Scientist: The target is a DUF2493 domain-containing protein from Xanthocytophaga, possibly just one domain of it: MRLAITGSRSIQECAELQEELERLPITEMIHGGAAGVDQLAAAWAISKGIKVTEIKPDYTTYGAGAPHIRNSEIVKQADKVLACWDGESKGTASTIKKAEANGKLLKVITYKPEKQIEQPPEQLELW

The starting binder is a nanobody, numbered sequentially along its chain: EVQLVESGGGLVQAGGSLRLSCVASGITYGLDFMAWYRQPPGNERDWVATIYDDETSYADSVKGRFTVSRDNAKNTLYLQMNSLEPEDTATYYCWDAILFIWGQGTLVTVSS

Structure prediction before any mutation:
């Protein structure tokens, strides 16, 4: 199964994500190269010897809307999509909507990180 | 069952304006993630503009001349094209980024 992973940048750990991944017959993991969930899932897949495909936004071609186009490509290439979502990030919500509309949404793991440590300002998320 | 139908194409003189429409039927998610592409004669399909939620982005070649908008009550996406140039001659397509479907296209011809 070609599994796409999407999720919030705010999530730095998620035991439920690993538990779900261990149950699935994954032959390829597809992700967007973002921080958080994407990196957790990619590290897990590498540890299992599973093929990892990273699809980054093409800002040169699509400008500021590139993450949106990239997320459509991720869902299009995948057989199923697994999401790990903080309930707030718009990029993850958009990808969940795409997966659901195409009948590819396996599960949304809703995970609220414990107390957030104040961090330096980050750039606007465009994906 | 979902369809996108473009209209509003035609022949226009350079410097003129056109407004293209894309009527969507069978879409339950609204027009939150849509794009316009164009295919010049004998060339590949090129990206023109994207609308995503409350944001828009444009190809450099159309910035300041083209404006994308939507009317969710009519399930219609619009492309307002101003200051048209012969290089804008193409078949214009709308694309739904949620379902990955294309319209049939509408031809725009800009004469010098």

Where do they meet?

Colleague: On a mostly helical surface. The binder's CDR3 lies against target residues I69, S72, V75, K76, K97, K98, A101 and N102. CDR1 reaches the target's H68, S94 and K97, CDR2 meets its G65 and H68, and framework W47 covers its T61 and Y62. Nothing here is measured in a lab: every structure and effect comes from a prediction model. Each candidate is compared with the baseline, the best design so far.

Scientist: In the binder's CDR2, S57 grazes target Y62, A64 and G65. What does S57W do?

Colleague: It is predicted to diminish binding sharply, and the model cannot place the binder reliably. Tryptophan may be too bulky there.

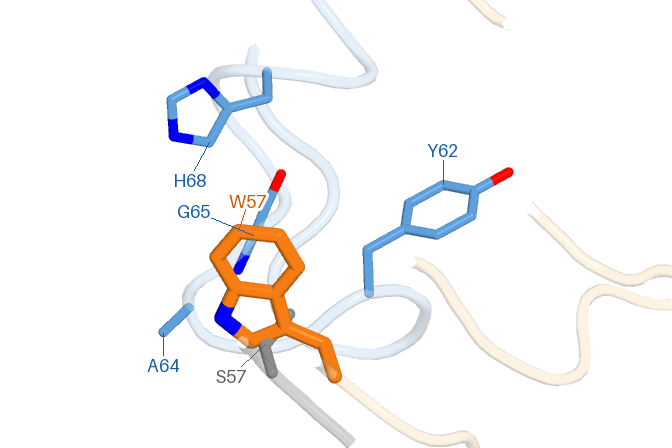
S57W beside target Y62, A64, G65 and H68, with the old side chain gray, the new one orange and target residues blue. Here and below, any dashes link polar atoms that lie close in one sampled model; the text goes by what most predictions agree on, which may be fewer bonds.

Scientist: Binder D32 forms a salt bridge with target K97, and binder F100 rests against target S72, V75, K76 and N102. What about D32Y with F100Y?

Colleague: Together they are predicted to diminish binding greatly, leaving no dependable pose. One removes a charge and the other adds a hydroxyl, and either could be responsible.

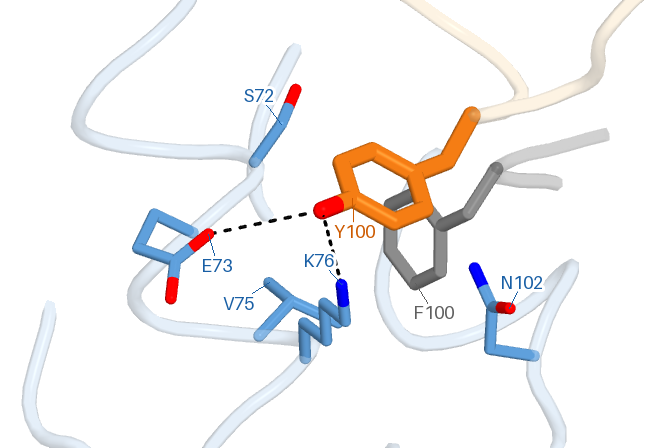
F100Y with target S72, E73, V75, K76 and N102.

Scientist: Y52, in the binder's CDR2, lies against target G65 and H68. And Y52G?

Colleague: Predicted binding diminishes steeply, and the placement becomes uncertain. Glycine probably leaves that surface uncovered and loosens the loop.

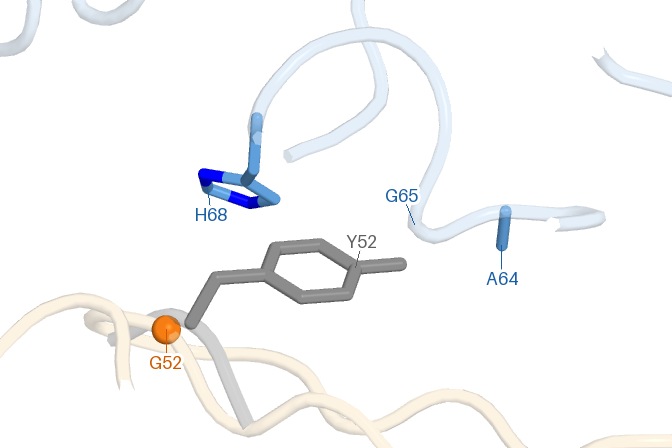
Y52G with target A64, G65 and H68.

Scientist: In CDR3, the backbone of binder A97 hydrogen-bonds to target S72 and K98. How does A97E fare?

Colleague: It is predicted to boost binding and becomes the baseline. The glutamate touches and hydrogen-bonds to target S72, and an acid plausibly suits this lysine-rich area. That seems to outweigh binder Y29 losing its backbone bond to target K97, and binder W95 leaving target I69.

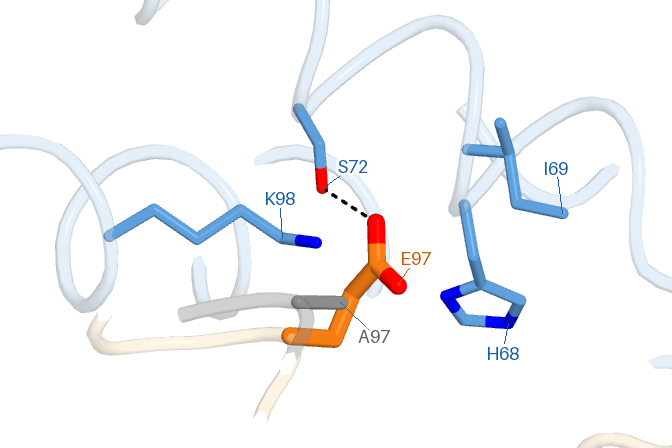
A97E with target H68, I69, S72 and K98.

Scientist: In this baseline, binder Y52 contacts target H68. What happens with Y52F?

Colleague: The prediction is a boost in binding, so it is kept alongside A97E. Phenylalanine lies across target G65, H68 and I69. Without the hydroxyl, the ring may settle better on this largely nonpolar patch.

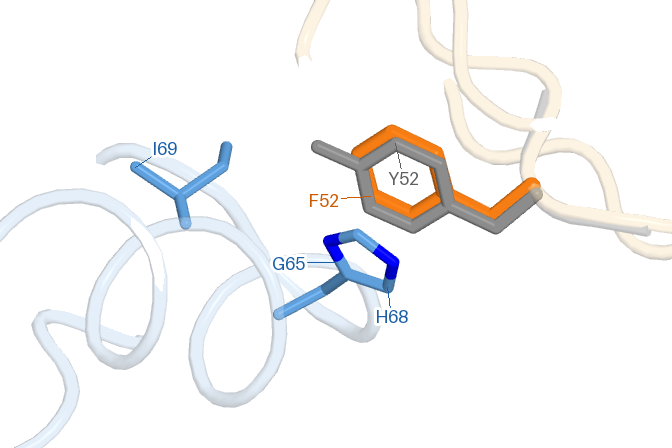
Y52F with target G65, H68 and I69.

Scientist: Binder E97 now touches target I69 and S72, hydrogen-bonds to S72, and bonds through its backbone to target K98. Suppose E97L is paired with F52V, replacing the ring over target G65, H68 and I69?

Colleague: That candidate is predicted to diminish binding. Valine reaches only target H68. Leucine touches target I69 and makes backbone bonds, but its side chain cannot hydrogen-bond. Either loss could matter, and binder Y29 newly meeting target A101 does not compensate.

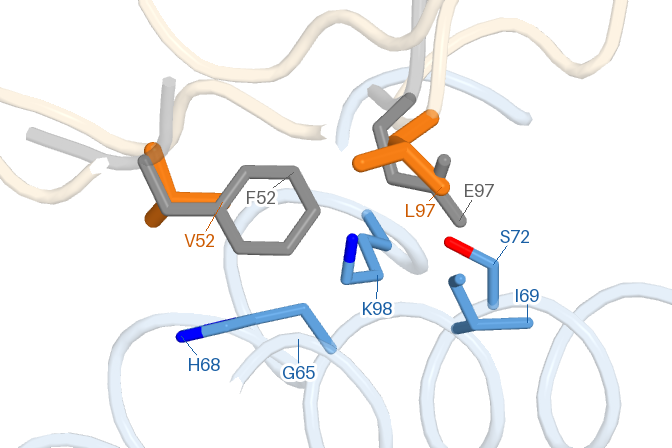
E97L and F52V with target G65, H68, I69, S72 and K98.

Scientist: What if E97F puts a ring in place of the glutamate bonded to target S72?

Colleague: Binding is predicted to diminish severely, with no trustworthy arrangement of the complex. The ring cannot replace that bond and may crowd the helix.

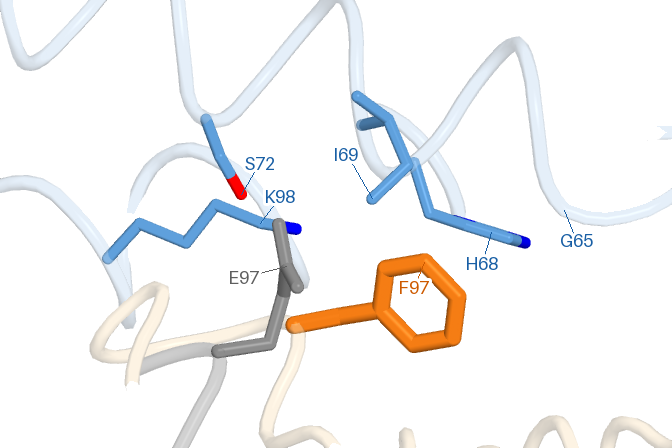
E97F with target G65, H68, I69, S72 and K98.

Scientist: And E97D, shortening the same side chain beside target I69 and S72?

Colleague: Predicted binding is essentially unchanged, so E97 stays. Aspartate still hydrogen-bonds to target S72 and adds a salt bridge to target K98, while binder Y29 gains contact with target K97 and A101. It no longer leans on target I69, so gains and losses may cancel.

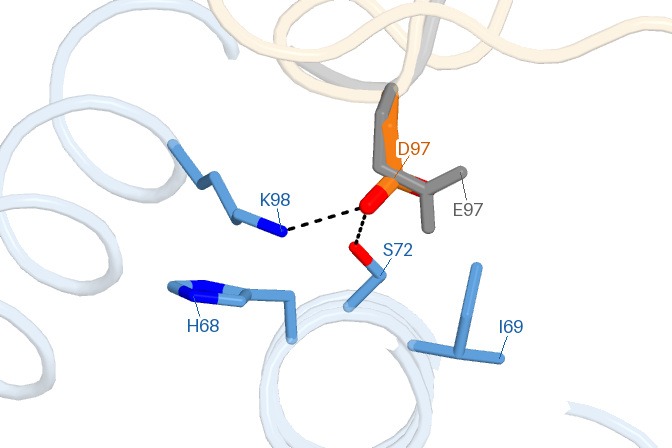
E97D with target H68, I69, S72 and K98.

Scientist: Binder F52 covers target G65, H68 and I69, while binder S57 skims target A64 and G65. What about F52A with S57G?

Colleague: The pair is predicted to diminish binding heavily, and no reliable pose emerges. Losing the ring while making CDR2 more flexible could explain it, though their shares are unclear.

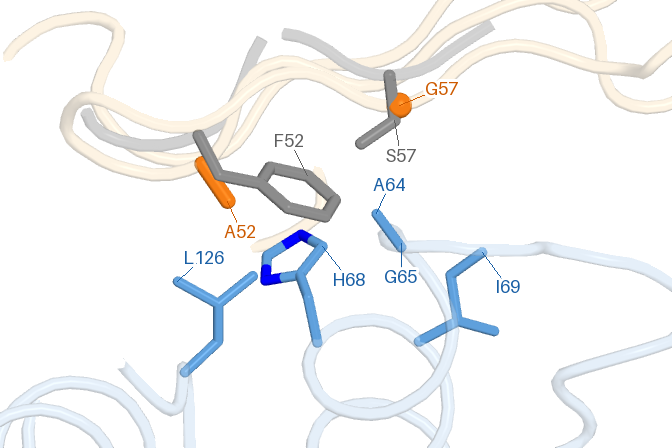
F52A and S57G with target A64, G65, H68, I69 and L126.

Scientist: What does F52D do, putting an acid on that same patch around target H68?

Colleague: It diminishes predicted binding, despite hydrogen bonds to target H68 and S94 and a salt bridge to target K98. The aspartate leaves target G65 and I69, and other contacts shift, with binder E97 losing its backbone bond to target K98. The polar gains apparently cannot replace the ring's coverage.

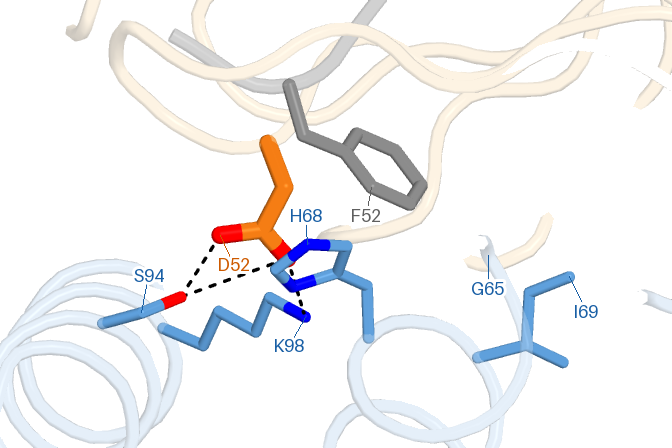
F52D with target G65, H68, I69, S94 and K98.

Scientist: Binder F100 currently sits among target S72, V75, K76, K98 and N102, and binder F52 over target G65, H68 and I69. What if they become methionines, F52M and F100M?

Colleague: This is predicted to diminish binding drastically, and the model finds no convincing fit. Flexible chains may substitute poorly for flat rings, at either position or both.

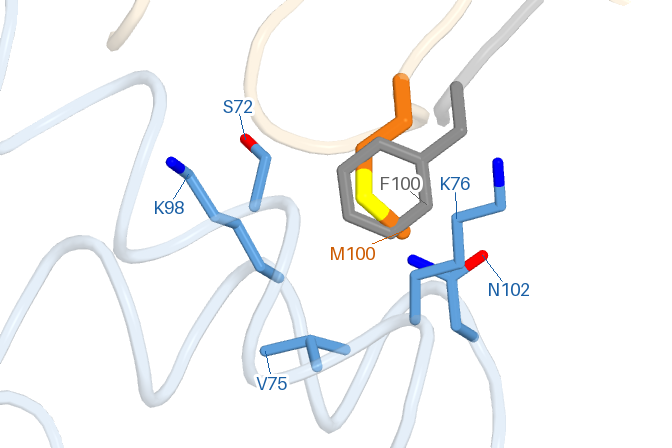
F100M with target S72, V75, K76, K98 and N102.

Scientist: And F100M alone, in that niche beside target V75 and K76?

Colleague: By itself it is predicted to diminish binding sharply. Methionine keeps target S72 and N102 but loses V75, K76 and K98. Binder E97 trades its backbone bond to target K98 for a salt bridge. Being hydrophobic seems insufficient here without the ring's shape.

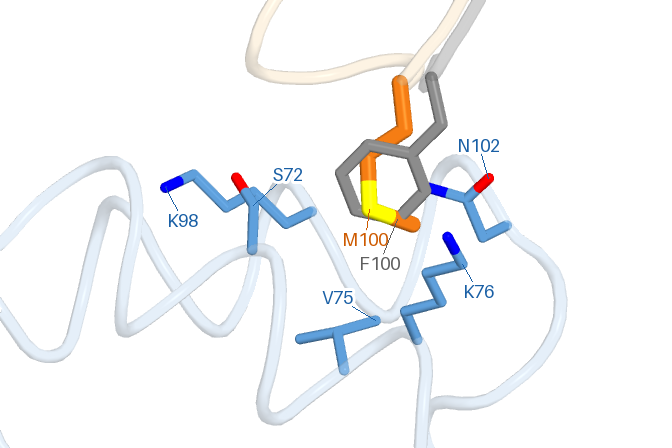
F100M with target S72, V75, K76, K98 and N102.

Scientist: Binder I98 lies along target K97 and K98, its backbone bonded to target N102. What about I98K?

Colleague: Expected binding diminishes greatly, and the pose is unresolved. A positive charge beside those lysines is probably repelled, and isoleucine's nonpolar contact is lost.

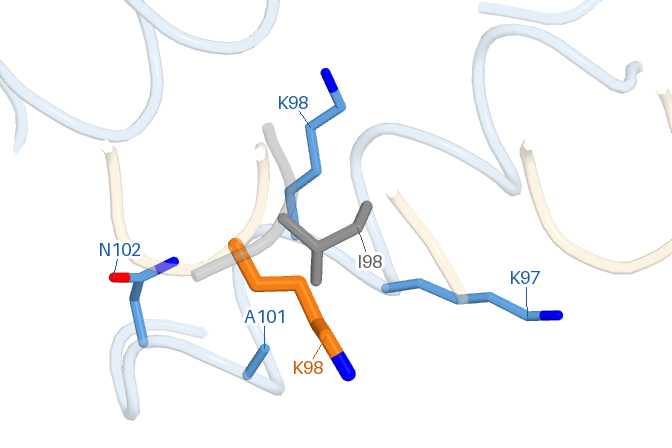
I98K with target K97, K98, A101 and N102.

Scientist: How does E97L do alone, replacing the glutamate at target I69 and S72?

Colleague: It is predicted to diminish binding. Leucine touches target H68 and I69 and makes backbone bonds to target S72 and K98, but binder F52 slips off target I69 and binder F33 off target S94. Since aspartate holds level while leucine and phenylalanine do not, the acidic group likely matters.

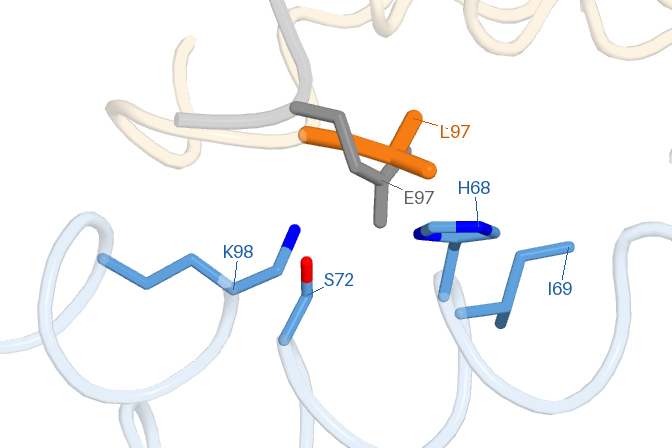
E97L with target H68, I69, S72 and K98.

Scientist: What about I98E, putting an acid where isoleucine meets target K97 and K98?

Colleague: That is predicted to diminish binding severely, with no credible placement. Both charges fare poorly, so repulsion cannot be the whole explanation. The position probably needs a nonpolar group against the lysines' hydrocarbon stems.

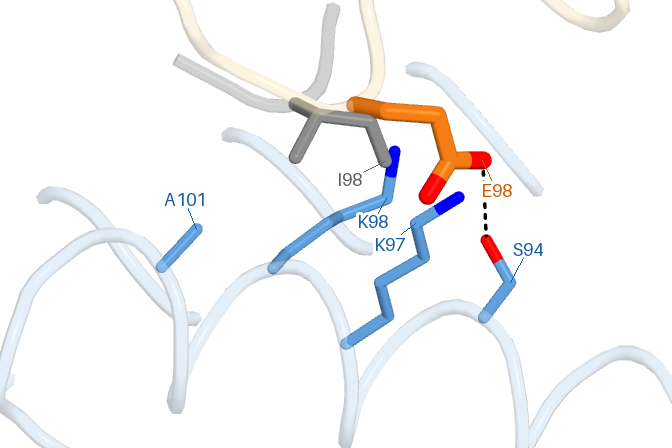
I98E with target S94, K97, K98 and A101.

Scientist: And F52V alone, in place of the ring spanning target G65, H68 and I69?

Colleague: The model expects it to diminish binding. Valine retains only target H68, and seems too short to span the patch.

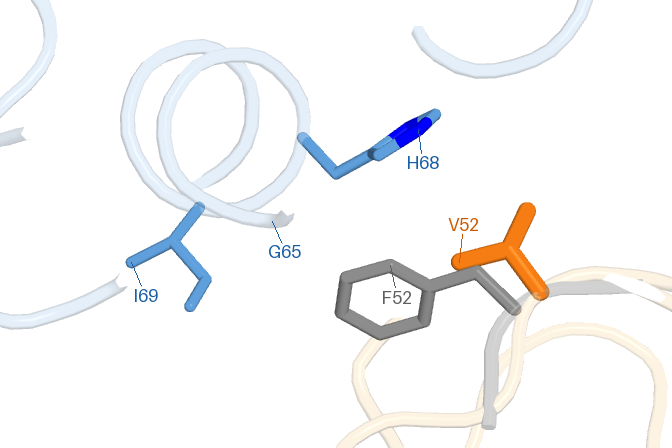
F52V with target G65, H68 and I69.

Scientist: What does F100Y do alone, where the ring meets target S72, V75, K76, K98 and N102?

Colleague: Predicted binding diminishes dramatically, and the binder has no well-defined position. The niche may lack room or a partner for the hydroxyl. This substitution could account for the earlier result with D32Y, so the role of binder D32 remains open.

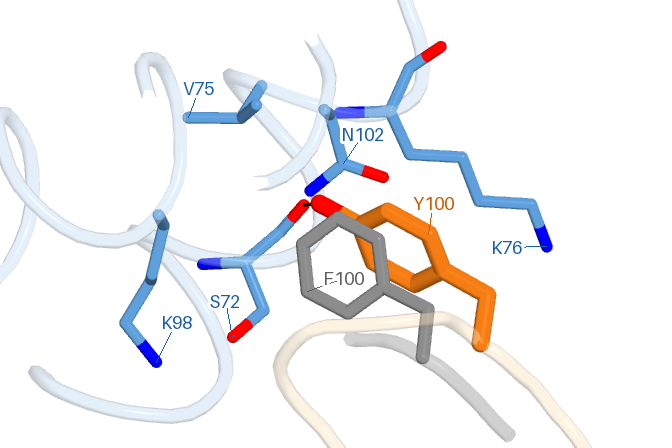
F100Y with target S72, V75, K76, K98 and N102.

Scientist: What if F52G removes the side chain over target G65, H68 and I69?

Colleague: It is predicted to diminish binding, and the glycine makes no consistent target contact. The drop is milder than with Y52G earlier, perhaps because binder E97 now helps hold the complex.

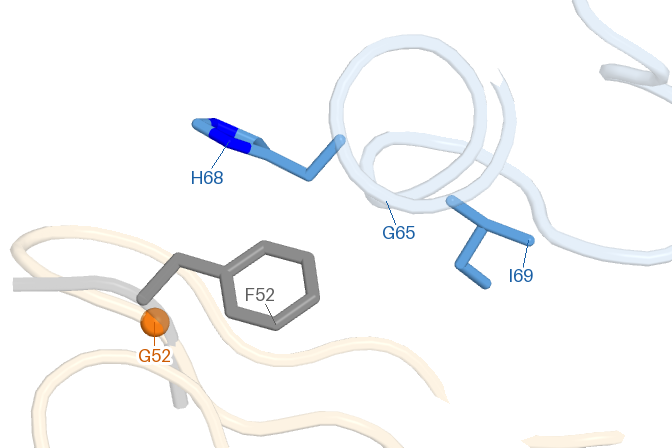
F52G with target G65, H68 and I69.

Scientist: In CDR1, binder F33 touches target H68 and S94, and in CDR2, binder T50 brushes target I69. How about F33L with T50D?

Colleague: This candidate is predicted to boost binding and becomes the baseline. Leucine keeps target H68, and aspartate only grazes target G65 and I69. Binder Y29 gains target K97 and A101, while binder E97 sits less snugly against target S72 and binder I98 leaves target K98. These contacts do not clearly explain the gain, and neither substitution can be credited alone.

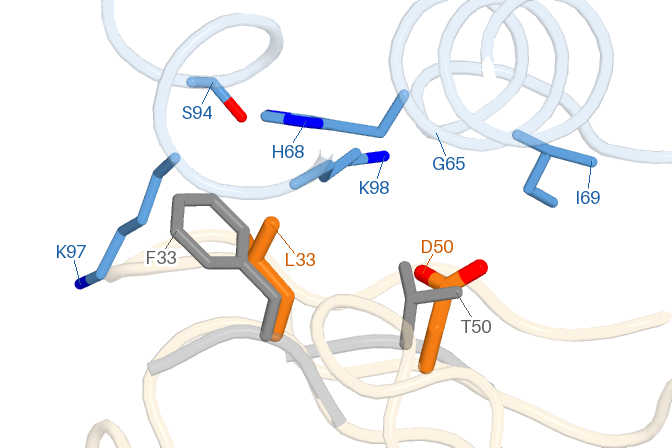
F33L and T50D with target G65, H68, I69, S94, K97 and K98.

Scientist: Which design comes out best overall?

Colleague: The one carrying F33L, T50D, Y52F and A97E. It has a confidently modelled interface and is predicted to bind far better than the start: EVQLVESGGGLVQAGGSLRLSCVASGITYGLDLMAWYRQPPGNERDWVADIFDDETSYADSVKGRFTVSRDNAKNTLYLQMNSLEPEDTATYYCWDEILFIWGQGTLVTVSS

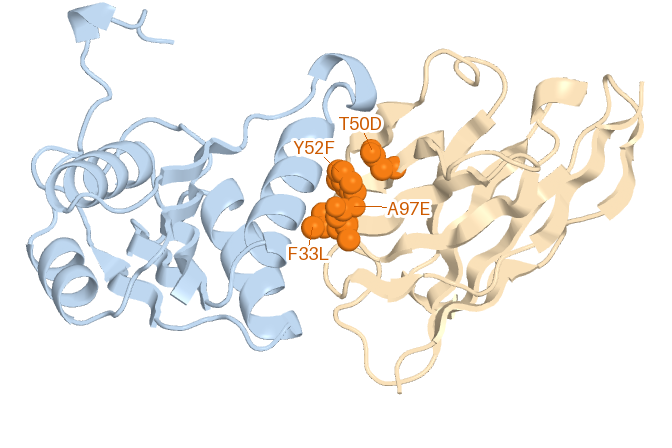
The whole final complex, with the target pale blue, the binder pale orange and side chains that differ from the start as orange spheres.

Scientist: So what does this target want from a binder?

Colleague: The predictions favor phenylalanine at binder position 52, across target G65, H68 and I69, and at position 100, among target S72, V75, K76 and N102. They favor an acid at binder position 97 to hydrogen-bond with target S72, and nonpolar isoleucine at binder position 98 against target K97. Binder L33 and D50 are favored as a pair. Binder Y29, D32, W47 and W95 also make contacts, though their individual worth is untested.

In the binder, the predictions argue against small or acidic residues at 52, tyrosine or methionine at 100, leucine or phenylalanine at 97, either charge at 98, and tryptophan at 57. Even on this lysine-rich surface, a new salt bridge does not appear to make up for losing a well-fitted ring.